The target was Tektin from Caligus rogercresseyi.

Target sequence: MEENILALESTINSKRAPLATAQQKLQQRKSRPNIELVSDEVEVMLHRECENIIESINKLEGILLKSCNSHLALQRPSWRWKSKLR

Starting antibody Fv: VH: QVQLQESGPGLVKPSETLSLTCTVSGGSILGRYWSWIRQPPGKGLEWIGYILSSGSPNYNPSLKSRVTISVDTSKKQFSLKLSSVTAADTAVYYCARSLTFYIPAAFDIWGQGTMVTVSS VL: QSALTQPASVSGSPGQSITISCTGTSSDIGGFHYVSWYQQHPGKAPKFMIYDVSKRASGVSNRFSGSKSGNTASLTISGLQAEDEADYYCSSYSYSMNVAFGGGTKLTVL

The predicted pose of the binder on its target:
Amino acid sequence: MEENILALESTINSKRAPLATAQQKLQQRKSRPNIELVSDEVEVMLHRECENIIESINKLEGILLKSCNSHLALQRPSWRWKSKLR
Amino acid sequence: QVQLQESGPGLVKPSETLSLTCTVSGGSILGRYWSWIRQPPGKGLEWIGYILSSGSPNYNPSLKSRVTISVDTSKKQFSLKLSSVTAADTAVYYCARSLTFYIPAAFDIWGQGTMVTVSS
Amino acid sequence: QSALTQPASVSGSPGQSITISCTGTSSDIGGFHYVSWYQQHPGKAPKFMIYDVSKRASGVSNRFSGSKSGNTASLTISGLQAEDEADYYCSSYSYSMNVAFGGGTKLTVL
């Protein structure tokens, strides 16, 4: 269980660099000379890439959070049940 | 209700290593980025670095040569070591949690902060 | 050293609206997609107020709103109250530094 949580963390973290790279490319395109400031298919593809990476991160974070909550719940009940039975 | 608490010496001599620990309570240390942030008296906030629970750190380039951040998941703690300190390192030191993995700068939970003075 | 520029101070009277700006001086794309805002009263830790430009943190009054236009993010406080007097910081992701804070803005309520 804990090993799976750490593997999910690593997978999510590995997506940060691609996201940052795509975002940097979009920012660099804003500084092009006016004659080159037309929207094109590269810009559309970069926006879509950013959206897809963010969506992937959000889905994996959801799975990770559920895994962290399940791990915590399995550790809680025995001590707390004994306290309540006093 | 995750809570963060900084601990460590409040006074450090010049050229020595500043060493702090942040203890995570009321929740899991897994699944988050954990940061150190400092604030010199009367000045603004400066991010020092973060660490992922798996042990991967990332540091502010201006401090990178002097900083080590580590995590102990079994103790629910992460730590800061800042070597070769000078008076410029006098500050309140905070530990903080990042809200999400794609917004590292969204610090949703902070410790109370601990003052560290660098003085002879 | 700050990649994010804030005015040093702003002021307003109770009941007014004020706006605090945060302008990126770097071309790092992460700077304004992920802006967060923090409130700090003297002697206290920063309080998480706004993230992702315009999303309010849990329990934060709707008098606080965030927005972005171009390379400038803005925090707007409506219905200004005495307890809003504090320092305000923006933060953003900066690829070269990973995280950057603005220099801070002192809000005075007259």

All structures here were computed, and the effect of each mutation was inferred from those predictions rather than measured.

## Variant 1: H:32

The first mutation was R to Y at position H:32. (H: and L: mark the binder's heavy and light chains, each numbered sequentially; target residues have no prefix.) The arginine only grazed E9 and L65. Assessed against the target, the variant showed a predicted loss in affinity, so the starting design remained the current lead. It could not be placed reliably on the target, leaving no contacts to explain the loss.

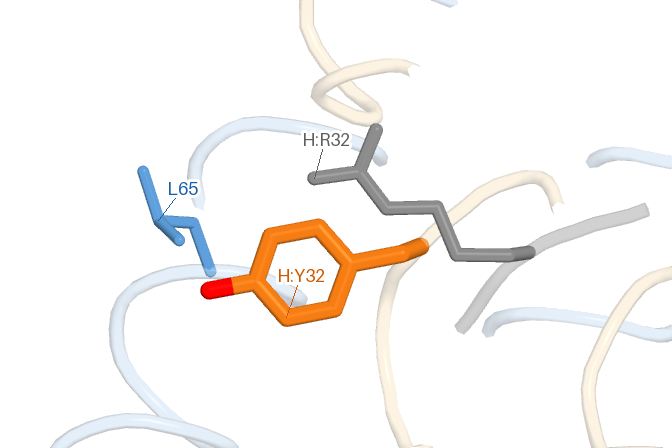
R to Y at position H:32 beside L65, with the old side chain gray, the new one orange and the target blue. These views use one predicted model apiece and draw its polar contacts as dashes; a bond that most other predictions lack is treated as absent in the text.

## Variant 2: H:53

S to L at position H:53 replaced a serine that hydrogen-bonded to E9. The modelled interaction lost strength against the current lead, which was kept. The variant's binding geometry was uncertain, but a branched leucine may have needed more room than this site offered.

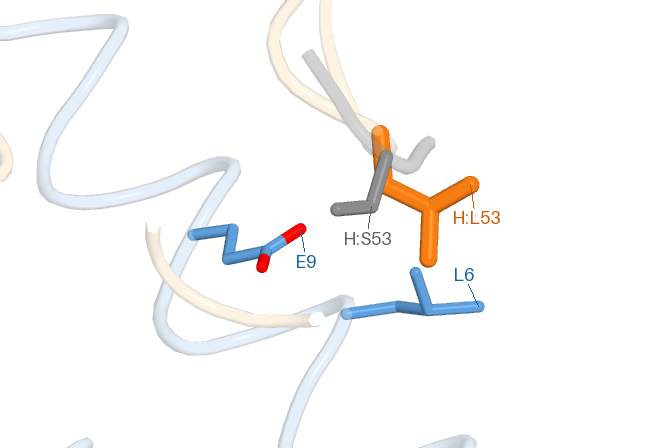
S to L at position H:53, with L6 and E9.

## Variant 3: L:97

M to D at position L:97 changed a residue with no consistent target contact. With it, the binder was predicted to hold the target far more firmly, and this variant became the current lead.

The aspartate made no consistent contact either, but other light-chain contacts shifted. L:S26 gained a backbone hydrogen bond to Q27, L:F32 settled against the target's L26, and L:Y95 moved from Q24 to R16. A negative charge may have suited a surface bearing the positive R16, although no direct contact showed this here.

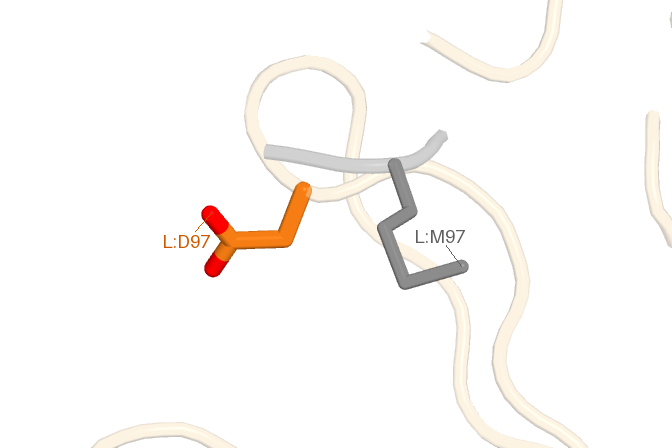
M to D at position L:97, with the old binder laid onto the new pose and no target residue near enough to draw.

## Variant 4: H:100 and L:26

This variant combined T to K at position H:100 with S to N at position L:26. The threonine had brushed E61, and the serine had made a backbone hydrogen bond to Q27. The pair brought a computed loss in affinity, and neither was kept.

Despite their opposite charges, the lysine still only brushed E61. The asparagine had no stable contact, and L:G30 lost a backbone hydrogen bond to K30. Either mutation could have been responsible.

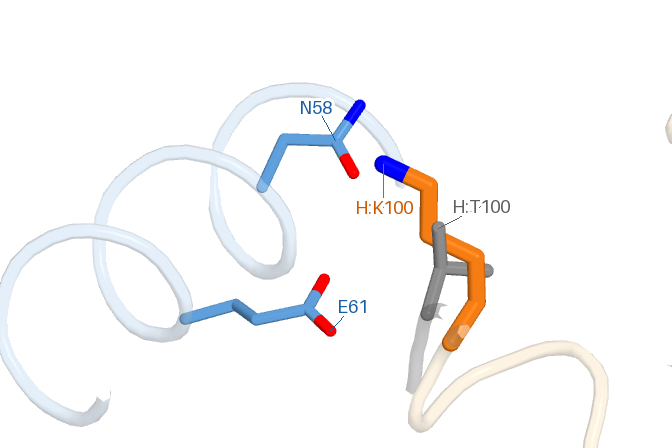
T to K at position H:100, with N58 and E61.

## Variant 5: H:102

Y to L at position H:102 replaced a tyrosine resting against I54 and I57. The predicted interaction gained strength, making this variant the current lead. Leucine kept both partners, so the contacts alone did not explain the gain. Plausibly, a smaller, wholly nonpolar side chain fitted the two isoleucines better than a ring carrying a hydroxyl.

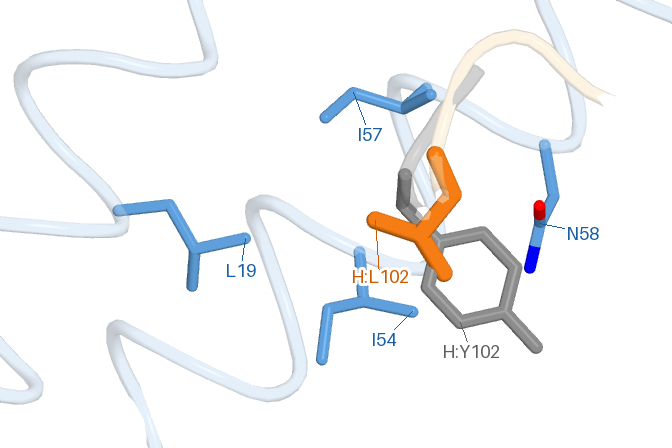
Y to L at position H:102, with L19, I54, I57 and N58.

## Variant 6: L:26

S to L at position L:26 altered the residue with the backbone hydrogen bond to Q27. In the model, the binder held the target about as firmly, and the current lead stayed.

Leucine found no lasting partner, and L:F32 left the target's L26. Meanwhile L:Y95 traded R16 and A17 for packing and a hydrogen bond at Q23, and L:Y93 packed against R16. These exchanges may have roughly cancelled.

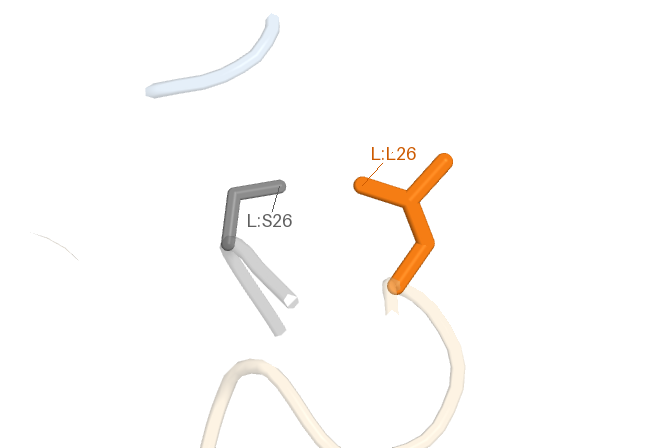
S to L at position L:26, with the old binder laid onto the new pose and no target residue within drawing range.

## Variant 7: L:34

Y to W at position L:34 enlarged a ring that lightly touched L19, Q23 and I54. The result was a predicted loss in affinity, so tyrosine was retained.

Tryptophan touched the same residues just as lightly. The bond from L:S26 to Q27 disappeared, L:Y95 shifted to Q24, and L:Y93 packed against R16. The larger ring may have displaced its neighbors without adding useful packing itself.

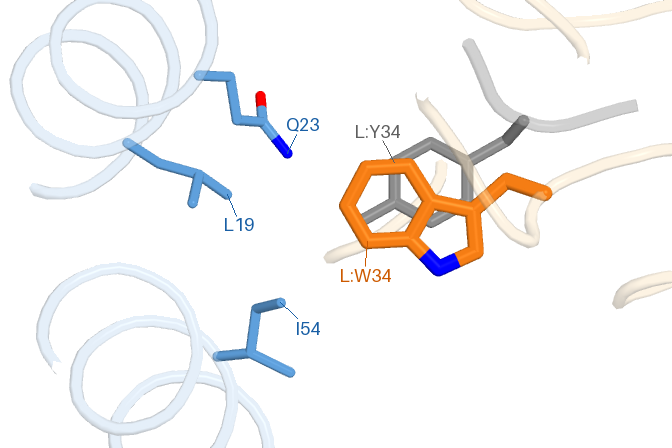
Y to W at position L:34, with L19, Q23 and I54.

## Variant 8: L:26

S to T at position L:26 added a methyl group to the serine bonded to Q27. The modelled interaction kept roughly the strength of the current lead, which was not replaced. Threonine only skimmed Q27 and L:Y95 left R16 and A17, while H:Y33 gained packing against N13 and R16. As with leucine, the hydrogen bond at this position appeared dispensable.

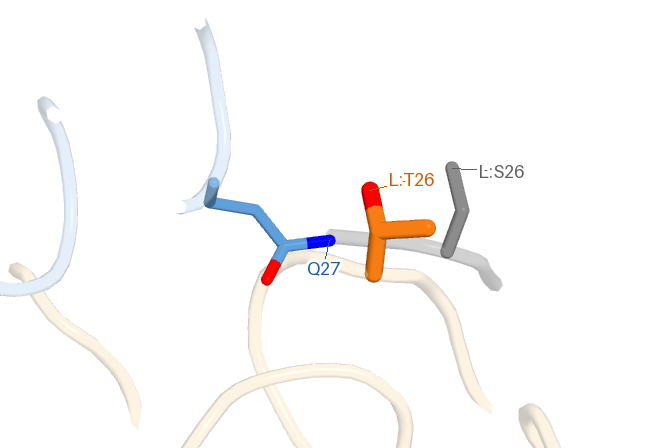
S to T at position L:26, with Q27.

## Variant 9: H:53

S to F at position H:53 put an aromatic ring in place of the serine bonded to E9. The binder was predicted to hold the target far less firmly, and the mutation was dropped.

Phenylalanine lay against L6 and made no hydrogen bond to E9, although H:S54 gained one. Farther away, H:Y50 lost its hydrogen bond to R16, and some light-chain packing vanished. Together with the leucine result, this suggested that bulk here disturbed how the binder sat.

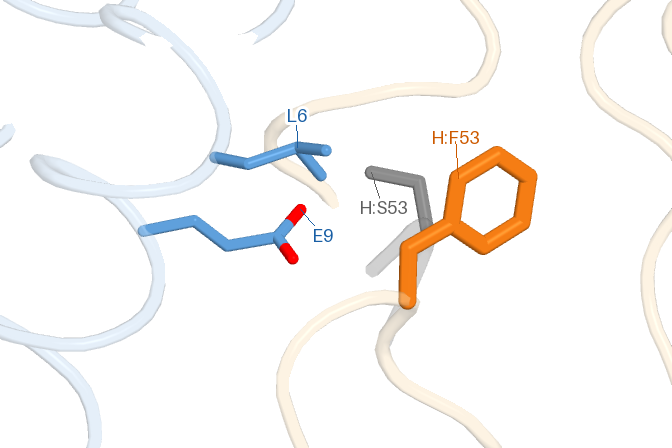
S to F at position H:53, with L6 and E9.

## Variant 10: H:101

F to T at position H:101 changed a residue that packed against E9, I12, E61 and L64 and made backbone hydrogen bonds to R16 and E61. The variant showed a large computed loss in affinity and was set aside.

Threonine preserved the backbone bonds and added a hydrogen bond to E61, but the ring's packing was gone. An extra polar bond apparently could not replace the burial of nonpolar surface.

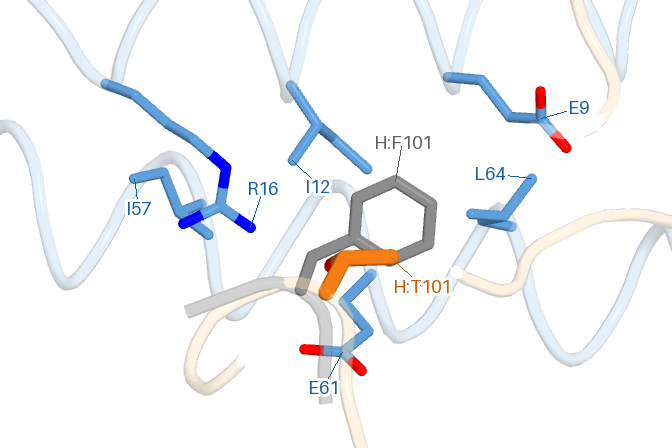
F to T at position H:101, with E9, I12, R16, I57, E61 and L64.

## Variant 11: H:100

T to Q at position H:100 lengthened a side chain that scarcely reached E61. The predicted interaction lost much strength against the current lead, so threonine stayed.

Glutamine engaged E61 no better. L:D97 gained a salt bridge with R16, but H:L102 lost I54, L:S26 lost Q27, and L:F32 lost the target's L26. The short, branched threonine may have supported the shape of its loop, which would also fit the earlier loss with the lysine-containing pair.

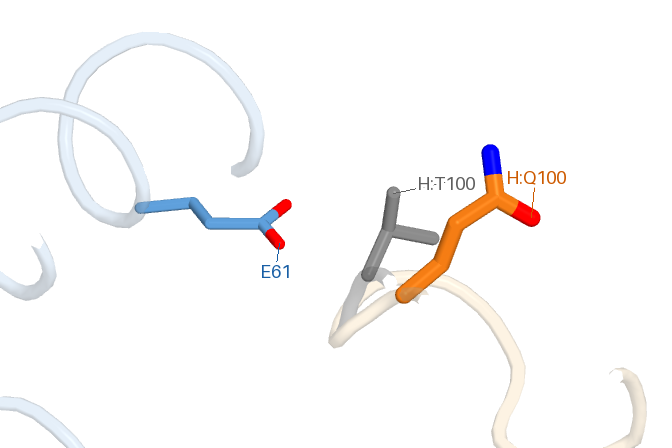
T to Q at position H:100, with E61.

## Variant 12: H:30

L to G at position H:30 removed a side chain lying against the target's E2, I5 and H71. With glycine, the modelled binder held the target less firmly, and the current lead stood. Only glancing contacts with I5, E9 and C68 were left at this position. Lost packing, and perhaps a more flexible loop, likely outweighed new contacts by H:Y33 and H:S53.

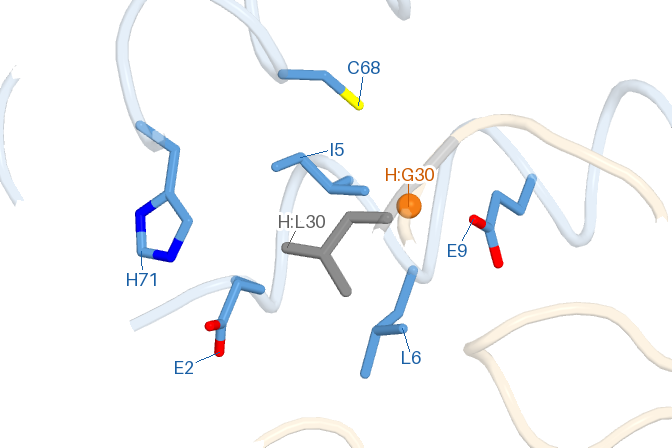
L to G at position H:30, with the target's E2, I5, L6, E9, C68 and H71.

## Variant 13: H:104

P to K at position H:104 replaced a proline nestled against R16. The prediction was a large loss in affinity, and proline was kept. No dependable structure of the complex emerged, so any explanation is tentative: lysine may have loosened the loop while bringing a positive charge close to the arginine.

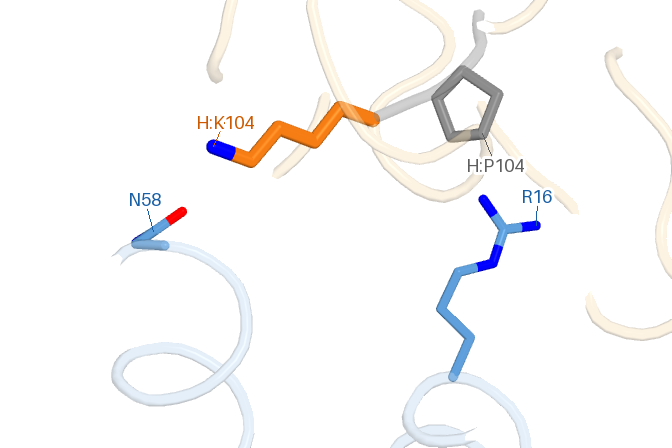
P to K at position H:104, with the variant laid onto the earlier design's pose beside R16 and N58.

## Variant 14: H:53

S to A at position H:53 removed the hydroxyl that hydrogen-bonded to E9. The computed interaction gained strength, and this variant became the current lead.

Alanine held E9 through a backbone hydrogen bond, and neighboring H:S54 gained a hydrogen bond to it too. H:Y33 packed against N13 and L:S26 against Q27, while L:Y95 left R16 and A17. Set beside leucine and phenylalanine, alanine suggested that small size mattered more here than the hydroxyl.

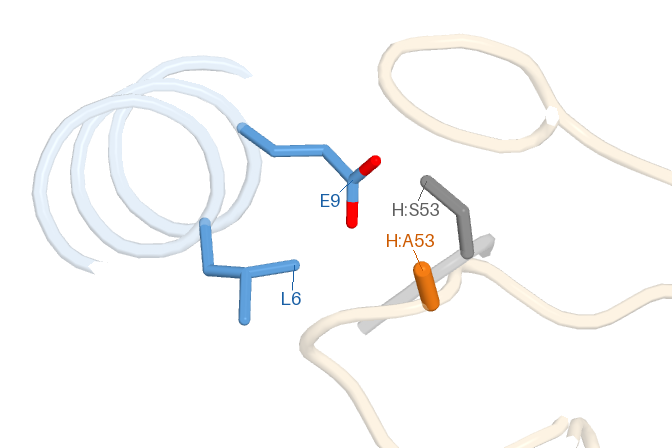
S to A at position H:53, with L6 and E9.

## Variant 15: H:30

L to F at position H:30 enlarged a residue that, in the current lead, packed against I5. The binder was predicted to hold the target about as firmly, so leucine stayed. The ring covered E2 and L6 as well as I5, and H:Y33 gained a hydrogen bond to R16. However, H:T73 lost its hydrogen bond to E2, possibly offsetting those gains.

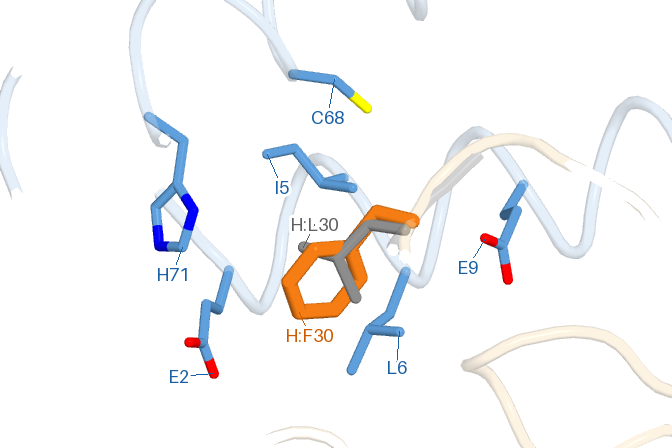
L to F at position H:30, with the target's E2, I5, L6, E9, C68 and H71.

## Variant 16: H:101

F to M at position H:101 exchanged the ring lying among E9, I12, E61 and L64 for a flexible chain. Predicted affinity was essentially unchanged, and phenylalanine was retained.

Methionine kept the backbone bonds and most of the packing, reaching N13 instead of L64, although some light-chain packing fell away. The contrast with threonine implied that this site needed nonpolar bulk, aromatic or not.

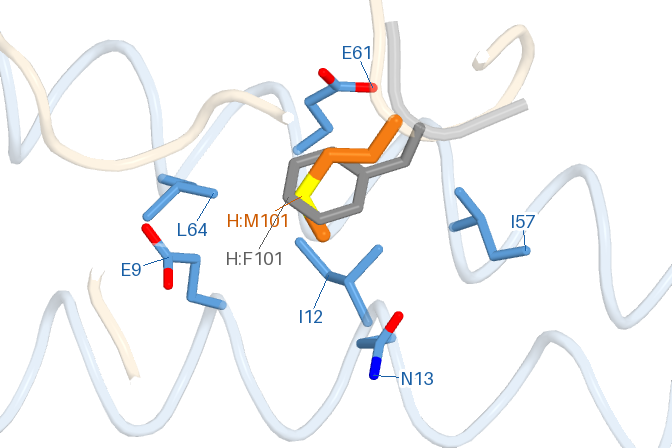
F to M at position H:101, with E9, I12, N13, I57, E61 and L64.

## Variant 17: H:32

R to K at position H:32 conserved the charge of a residue in marginal contact with E9 and L65. The modelled interaction roughly matched the strength of the current lead, which stayed in place. Lysine grazed only E9, while H:Y33 gained a hydrogen bond to R16 and L:Y95 one to the backbone of Q23. Given the tyrosine result, this position may have preferred a flexible, positive side chain.

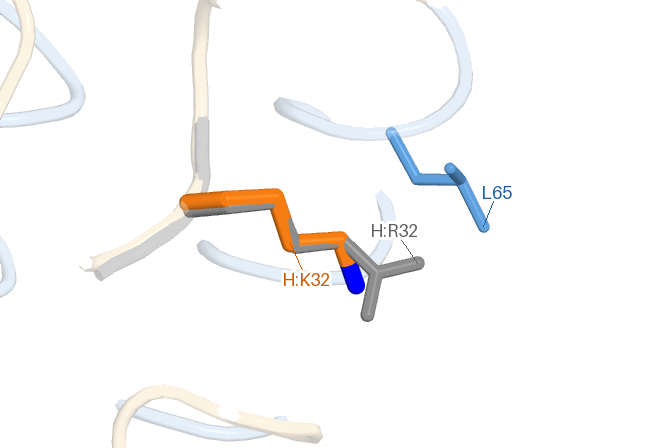
R to K at position H:32, with L65.

## Variant 18: H:30 and L:94

This variant paired L to F at position H:30 with S to D at position L:94. The leucine had rested on I5, while the serine had no regular target contact. With both mutations, the binder was predicted to hold the target more firmly, and it became the current lead.

Phenylalanine again covered E2, I5 and L6, and the aspartate found no regular partner. H:L102 gained a backbone hydrogen bond to R16, and L:F32 took over packing against Q27 from L:S26. Because phenylalanine alone had made little difference, the gain pointed to the aspartate, by itself or in concert with the ring. It may have acted through loop shape or longer-range attraction.

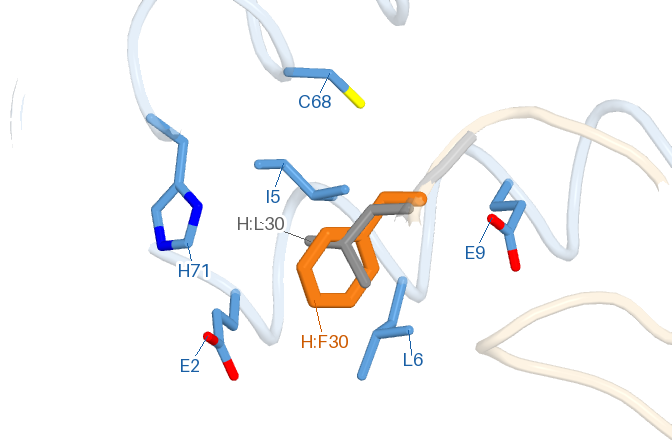
L to F at position H:30, shown among the target's E2, I5, L6, E9, C68 and H71.

## What the predictions favored

Variant 18 was the best design overall, with a confidently modelled interface and predicted binding far stronger than at the start. It carried L to F at position H:30, S to A at position H:53, Y to L at position H:102, S to D at position L:94 and M to D at position L:97.

Final sequence: VH: QVQLQESGPGLVKPSETLSLTCTVSGGSIFGRYWSWIRQPPGKGLEWIGYILASGSPNYNPSLKSRVTISVDTSKKQFSLKLSSVTAADTAVYYCARSLTFLIPAAFDIWGQGTMVTVSS VL: QSALTQPASVSGSPGQSITISCTGTSSDIGGFHYVSWYQQHPGKAPKFMIYDVSKRASGVSNRFSGSKSGNTASLTISGLQAEDEADYYCSSYDYSDNVAFGGGTKLTVL

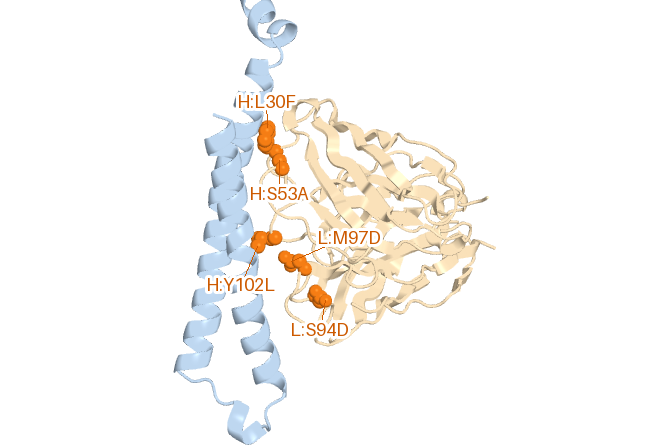
The whole final complex, with the target pale blue, the binder pale orange and the side chains that differ from the start as orange spheres.

The predictions favored nonpolar packing against the target's helices: phenylalanine or methionine at H:101 against I12 and E61, leucine at H:102 against I54 and I57, and leucine or phenylalanine at H:30 against I5. Around E9, they favored a small residue at H:53, with alanine the best tried, sharing the hydrogen bonding with H:G31 and H:S54. H:Y33 and H:L52 engaged nearby N13.

R16 was another focus, met in the final model by backbone bonds from H:101 and H:102, packing from H:P104 and a salt bridge from L:D97. Aspartate was favored at L:97 and, alongside H:F30, at L:94, though neither contacted the target consistently when introduced. L:F32 and L:Y95 supplied aromatic packing from A20 to Q27, while L:26 tolerated leucine or threonine.

The predictions argued against bulk at H:53, a much smaller side chain at H:30 or H:101, long polar side chains at H:100, lysine at H:104, tyrosine at H:32 and tryptophan at L:34.